A glutamate stands on a helix between a leucine and, one turn along, a tyrosine and an aspartate, placing negative charge right beside nonpolar surface. It belongs to a TumE family toxin-antitoxin protein from Natrialbaceae, the target here, and the binder that approaches it is a nanobody. The structures are computed, and every verdict on binding comes from a prediction of the interface rather than a measurement.

The target sequence, which may be one domain of the protein: MTKDFGETYAEVQAWAVPSSGRYPDGVKYSMQYGNTGAETIIRYDNFPDHPGTTPHHKHLPNGETTDIEFSGLEALYDRFKQEVCDHGEHW

The starting nanobody, numbered sequentially rather than by an antibody scheme: QVQLQESGGGLVQAGGSLRLSCAASGHTSSIRTMGWFRQAPGKEREFVGAIIWRIDVTSYADSVKDRFTISRDNAKNTVYLEMNNLKPEDTAVYYCAASTSSNPGISDPDSYDYWGQGTQVTVSS

A model of the two together, with the target as the first chain:
Amino acid sequence: MTKDFGETYAEVQAWAVPSSGRYPDGVKYSMQYGNTGAETIIRYDNFPDHPGTTPHHKHLPNGETTDIEFSGLEALYDRFKQEVCDHGEHW
Amino acid sequence: QVQLQESGGGLVQAGGSLRLSCAASGHTSSIRTMGWFRQAPGKEREFVGAIIWRIDVTSYADSVKDRFTISRDNAKNTVYLEMNNLKPEDTAVYYCAASTSSNPGISDPDSYDYWGQGTQVTVSS
């Protein structure tokens, strides 16, 4: 699913995957807010490319990551939507 | 209590398209996730795809990705499975399922509380 704000966008994707140590919740996801055709501003994902205390993390514009809580895709979507709105978007 | 009724199954030639419907009735406000599963003869029930009802986030099994699309009609409490470029291996009974959990295992049949009776899809070569 994609929301177009003009010069910025938000994209939410999820994939069902077998439950495992890498994907203990049985889901793989990416929630991304960025400039159209350019840099990502914020991305929430559980991709295994960054070490942390949990598999769930947020990518910042400076390339840093921070851990985030996961209580289901619905709750995470609400948090992501709120953060996008805090950047001034109307969603 | 939620009731689910699938429709739209039938016989179609390989490369063809079908659109399945799943109408929900009863306590539909409790539904959080709607899933599609399928079961071929002699096989276990297989996840096809799901939609998180409130936020319209969809997820698909790899075997049907880019060929199948899930959508919803909020006014009718109905979920659709649009199947394109059908193959003989897509032949199965297709089941609609609903979960009331806020954190379901989307691909796990045990996470779904309500099930439809199924509709047969047969893809001939």

The glutamate is the target's E74, and its helical neighbours are L73, Y77 and D78. The site also takes in strand residues, including V12 through A16 and V27, and loop residues such as V17, D25 and F70 through G72.

In the starting model, the nanobody's R32 in CDR1 forms a salt bridge with E74, and R54 in CDR2 bridges to both E74 and D78. Also in CDR2, I52 rests on L73, I55 lies against E74 and Y77, and S59 packs on W15 while hydrogen bonding to the backbone of A16. Framework residue F47 covers A16, and N103 in CDR3 meets S71 and G72. Every mutation is in the nanobody, and each candidate is made from, and compared with, the best design so far, called the baseline.

The first candidate combines D56->T and S59->R in CDR2, and it ranks worse. D56 has no steady partner on the target, whereas S59 sits against W15 and bonds to the A16 backbone. A long arginine may not fit where a small hydroxyl does, but the model cannot place this candidate with confidence, and the two mutations cannot be judged separately. Both are dropped.

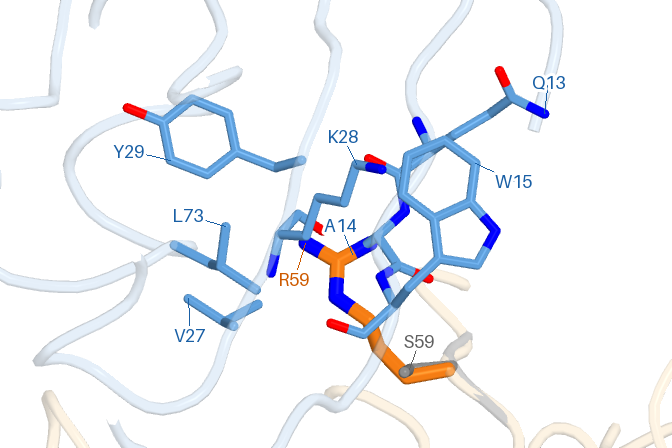
S59->R near target A14, W15 and V27, with the variant laid onto the earlier design's pose; in the close-ups the old side chain is gray, the new one orange and the target's residues blue. Dashes in these pictures mark polar contacts in a single prediction; only those that persist from model to model count as bonds in the text.

With I55->N in CDR2, predicted affinity falls. The isoleucine lies against the target's E74 and Y77, where a hydrocarbon can cover the glutamate's stem and the aromatic ring. A shorter, polar asparagine probably does this less well, although no reliable pose emerges to show it. I55 stays.

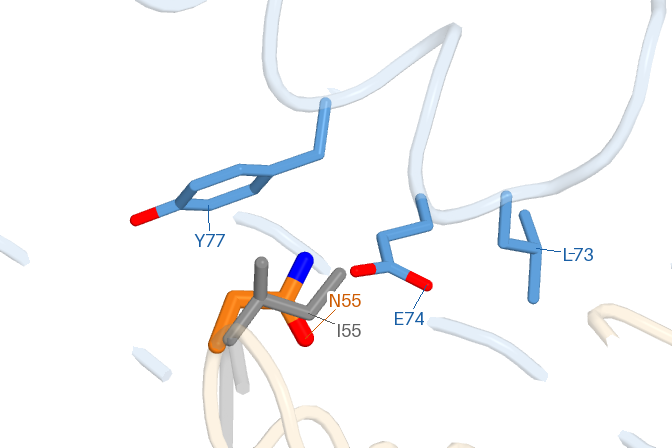
I55->N beside target L73, E74 and Y77, with the variant laid onto the earlier design's pose.

S107->R, in CDR3, also ranks lower. The serine only grazes the target's A16, V17 and G26, none of which can pair a side-chain charge with arginine. Bringing a charge into such surroundings may be costly, though the candidate's placement is too uncertain to confirm this. The baseline is unchanged.

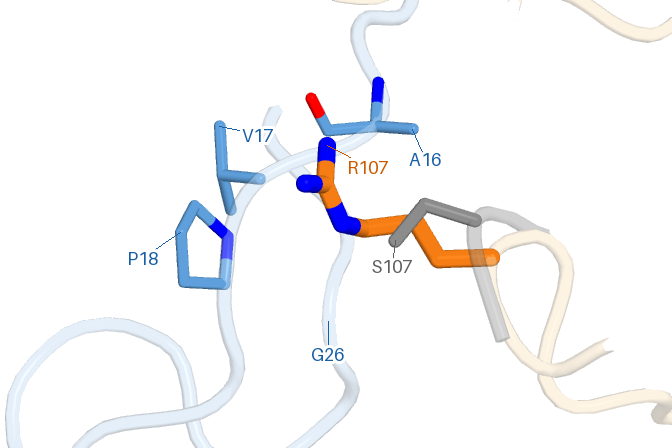
S107->R near target A16, V17, P18 and G26.

The modelled interface deteriorates when CDR2 takes R54->Y. Arginine here packs along the target's E74 and forms salt bridges with both E74 and D78. Tyrosine offers bulk and a hydroxyl but no positive charge, and the prediction no longer settles on a convincing binding mode. The likely loss is charge complementarity with the helix, and R54 is kept.

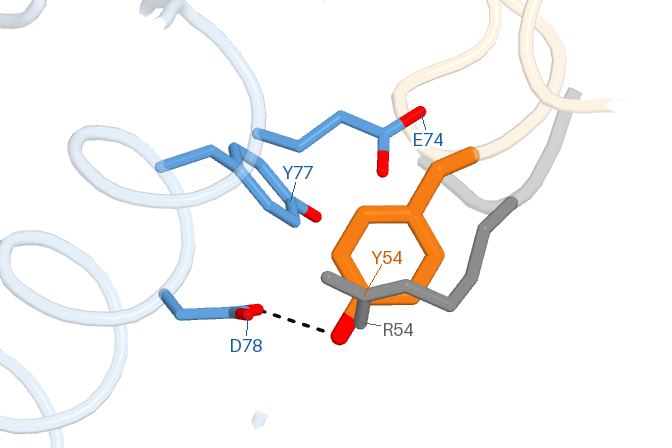
R54->Y facing target E74, Y77 and D78.

For V57->L, again in CDR2, predicted affinity rises. Valine hardly reaches the target's V12 and A14, while leucine packs against both and extends to L73. One extra carbon appears to let the side chain span the nonpolar surface between strand and helix. Elsewhere, the nanobody's S107 gains a hydrogen bond to the backbone of V17. This candidate becomes the baseline.

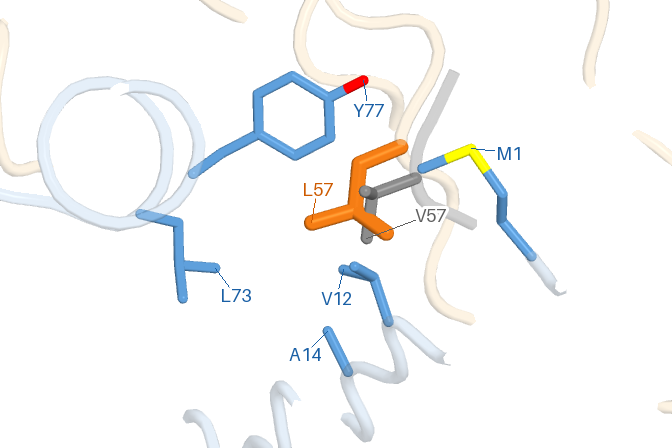
V57->L among target M1, V12, A14, L73 and Y77.

The CDR3 mutation I106->F leaves the ranking about where it was. Isoleucine makes only glancing contact with the target's D25 and L73, whereas phenylalanine packs on V27 and L73, and the nanobody's S59 picks up hydrogen bonds to the backbone of A14 and A16. The ring is evidently tolerated, but the contacts do not explain why it brings no gain. The baseline retains I106.

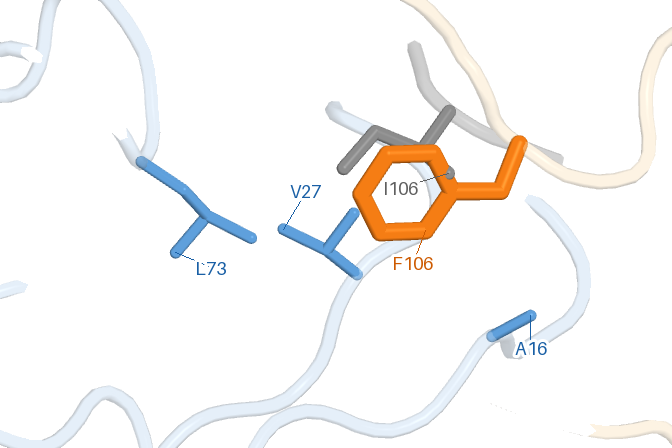
I106->F near target A16, V27 and L73.

A candidate carrying R32->Y in CDR1 ranks far worse. The arginine's role at the interface is its salt bridge with the target's E74, which a neutral tyrosine cannot reproduce, and the model finds no dependable pose after the change. Together with the result at position 54, this suggests that one arginine cannot cover for the other at the acidic helix. R32 remains.

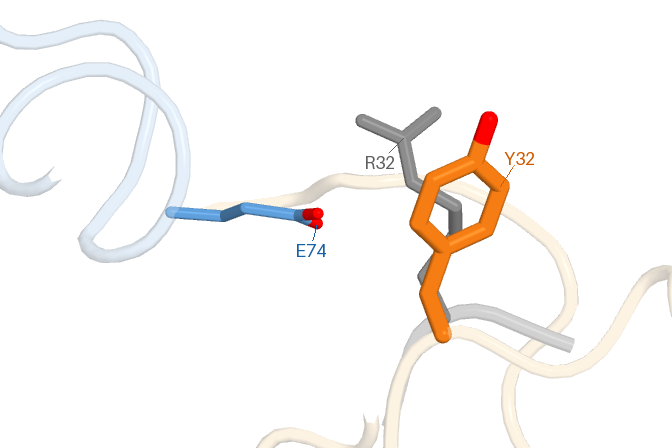
R32->Y opposite target E74.

Predicted affinity falls with S102->Y in CDR3. The serine merely brushes the target's S71 and G72, and the tyrosine candidate cannot be positioned reliably. Light contact need not mean spare room: the ring may crowd the target or disturb the shape of CDR3, though the contacts cannot decide between these. The mutation is set aside.

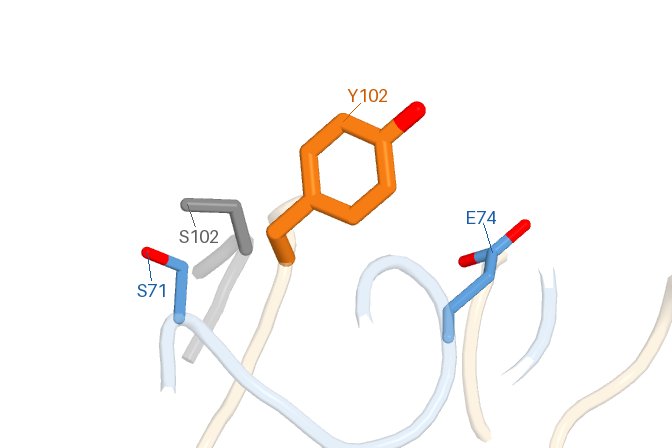
S102->Y close to target S71 and E74.

I55->V makes a smaller chemical change, in CDR2, and the modelled interface deteriorates sharply. Valine keeps the branching and nonpolar character of the isoleucine that lies on the target's E74 and Y77, but it is a carbon shorter, and no trustworthy pose results. Since both asparagine and valine do worse, the position seems to need isoleucine's reach and shape, with hydrophobicity alone not enough. I55 is again retained.

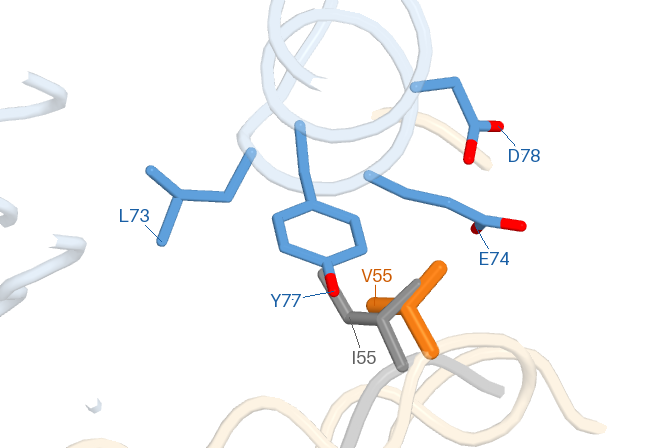
I55->V beside target L73, E74, Y77 and D78.

The CDR3 pair S102->G and S107->D ranks much lower than the baseline. Before the change, S102 lightly touches the target's S71 and G72, and S107 hydrogen bonds to the V17 backbone; afterwards the binding mode is uncertain. Glycine could loosen the loop, and aspartate brings negative charge toward a region that includes the target's D25. Either or both may be responsible, and neither is carried forward.

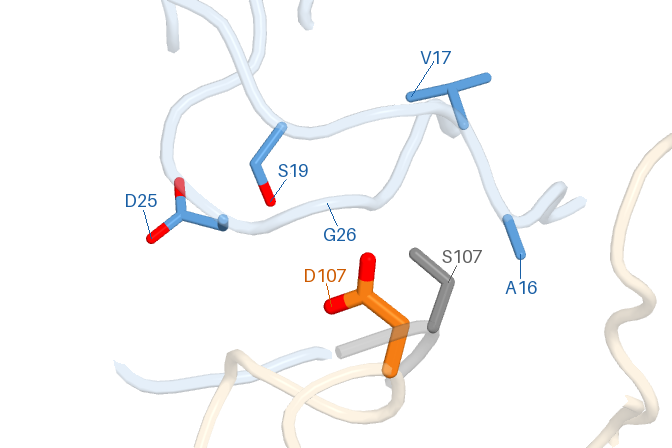
S107->D near target A16, V17, S19, D25 and G26.

With L57->N in CDR2, predicted affinity falls steeply. Leucine packs on the target's V12, A14 and L73, whose side chains offer nothing for an amide to bond with. The asparagine candidate has no well-defined pose, but because the two residues are similar in size, polarity is the likely problem. Valine, leucine and asparagine together point to a position that wants both length and nonpolar character, and L57 stays.

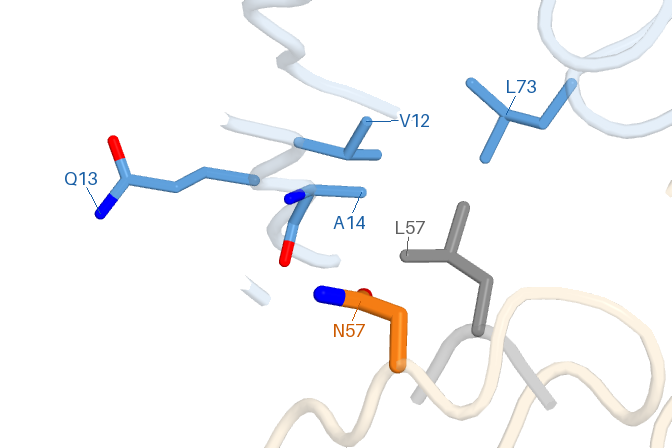
L57->N among target V12, Q13, A14 and L73.

N103->R, in CDR3, ranks better. Asparagine packs only on the target's S71 and G72. Arginine keeps those contacts and reaches on to D25 and F70, forming a salt bridge with D25 and a hydrogen bond to the F70 backbone. Its length and charged tip seem well suited to linking these separate target loops, and here, unlike at position 107, the model shows an acidic partner for the charge. R103 joins the baseline.

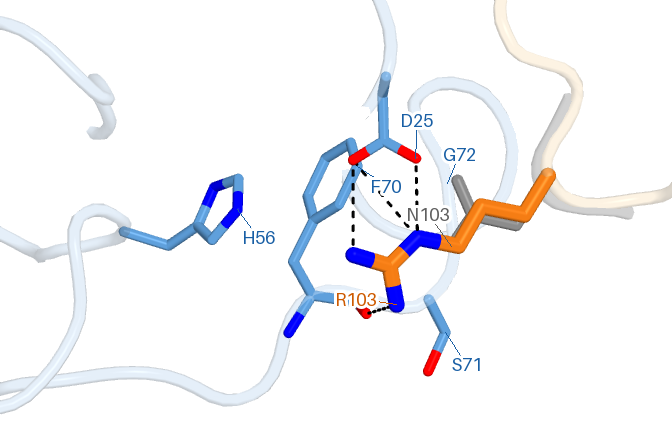
N103->R with target D25, H56, F70, S71 and G72.

The modelled interface improves with D56->G in CDR2. Both aspartate and glycine make only marginal contact with the target's M1, so direct contacts do not account for the result. The visible change is next door, where the nanobody's L57 now packs on M1. Glycine may let the loop settle more favorably, or it may help to shed an acid near an acidic target surface. The mutation is carried forward.

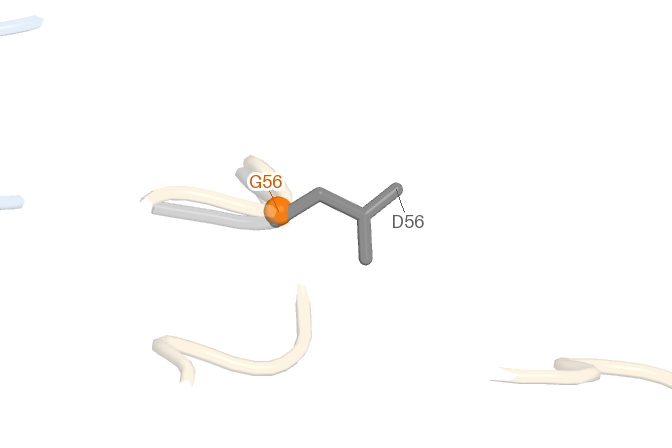
D56->G, with no target residue close enough to be drawn.

When CDR3 takes R103->M, the candidate ranks lower. Methionine is long and flexible, and it still packs on the target's F70 and S71. However, it loses arginine's contacts with D25 and G72, including the D25 salt bridge, as well as the hydrogen bond to the F70 backbone. The advantage of arginine therefore appears to lie in its charged, hydrogen-bonding tip more than in length alone. R103 is kept.

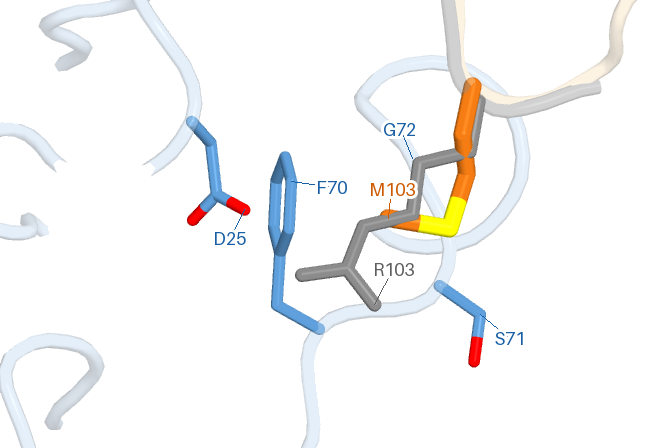
R103->M with target D25, F70, S71 and G72.

I52->V in CDR2 and S107->M in CDR3 arrive together, and predicted affinity rises. In the baseline, I52 contacts the target's L73 and E74, and valine keeps only L73. S107, which by now just skims V17 and G26, gives way to a methionine that packs on A16 and V17. The nanobody's I106 also gains packing on A16 and a backbone-to-backbone hydrogen bond with D25. An uncharged, flexible side chain plausibly suits this nonpolar patch better than the arginine and aspartate tried earlier, but neither mutation is tested alone, so the credit belongs to the pair. Both enter the baseline.

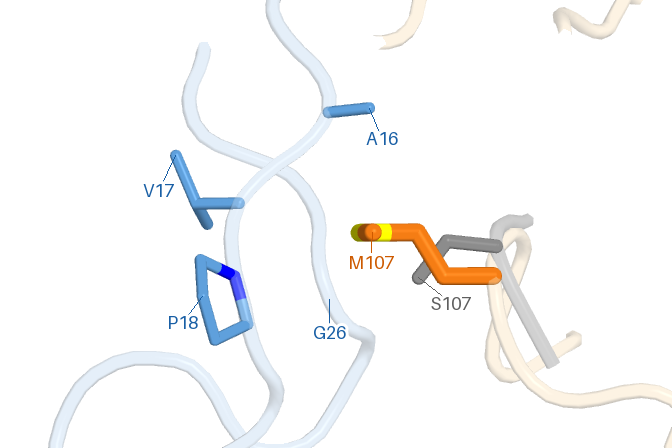
S107->M beside target A16, V17, P18 and G26.

The adjacent CDR3 mutations P104->A and G105->N rank worse. Both original residues touch the target's D25 only faintly. Alanine does the same, while asparagine packs on D25 and hydrogen bonds to S19, but the nanobody's I106 loses its backbone bond with D25. Proline and glycine often set the shape of a turn, so replacing them may cost more in loop geometry than the new contacts return. Their separate effects are unknown, and both mutations are dropped.

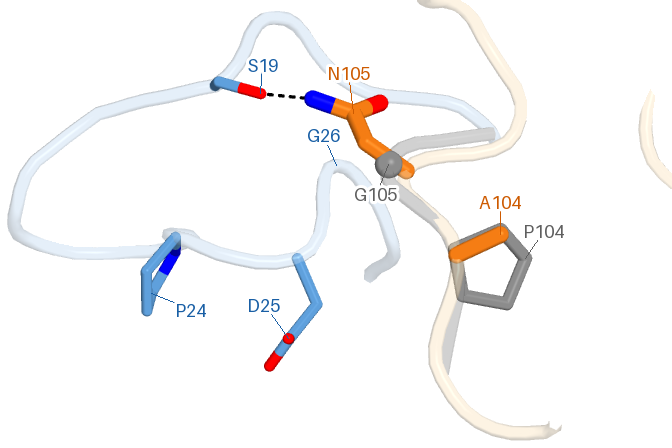
G105->N and P104->A near target S19, P24, D25 and G26.

The best design overall carries I52->V, D56->G, V57->L, N103->R and S107->M. It ranks far better than the starting nanobody, although confidence in its predicted interface is only moderate.

Its sequence: QVQLQESGGGLVQAGGSLRLSCAASGHTSSIRTMGWFRQAPGKEREFVGAIVWRIGLTSYADSVKDRFTISRDNAKNTVYLEMNNLKPEDTAVYYCAASTSSRPGIMDPDSYDYWGQGTQVTVSS

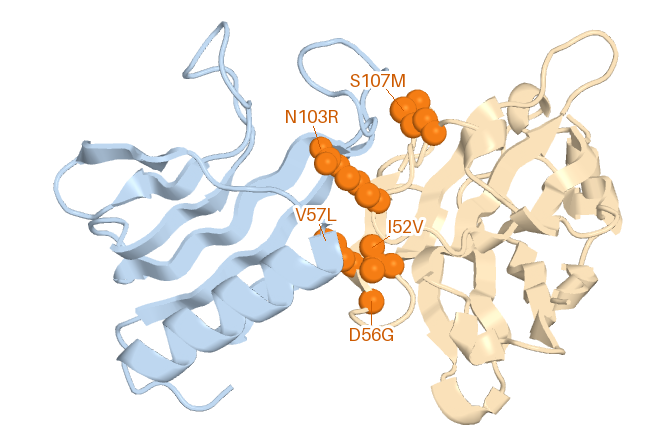
The whole final complex, with the target pale blue, the nanobody pale orange and the side chains that differ from the start shown as orange spheres.

For this target, the predictions favor positive charge where an acid can answer it: the binder's R32 and R54 at the target's E74 and D78, and R103 at D25 and the F70 backbone. Around these anchors they favor well-fitted nonpolar side chains, with isoleucine at 55 against E74 and Y77, and leucine at 57 spanning M1, V12 through A14, and L73. Methionine at 107 on A16 and V17 and valine at 52 on L73 are supported as a pair. Glycine is preferred to aspartate at 56, while F47, S59 and I106 complete the contact with the target's strands. The predictions argue against neutralizing any of those arginines, shortening or adding polarity at 55 or 57, and placing tyrosine at 102 or arginine at 107. They also favor leaving P104 and G105 in place, in a loop that holds the I106 backbone against the target's D25.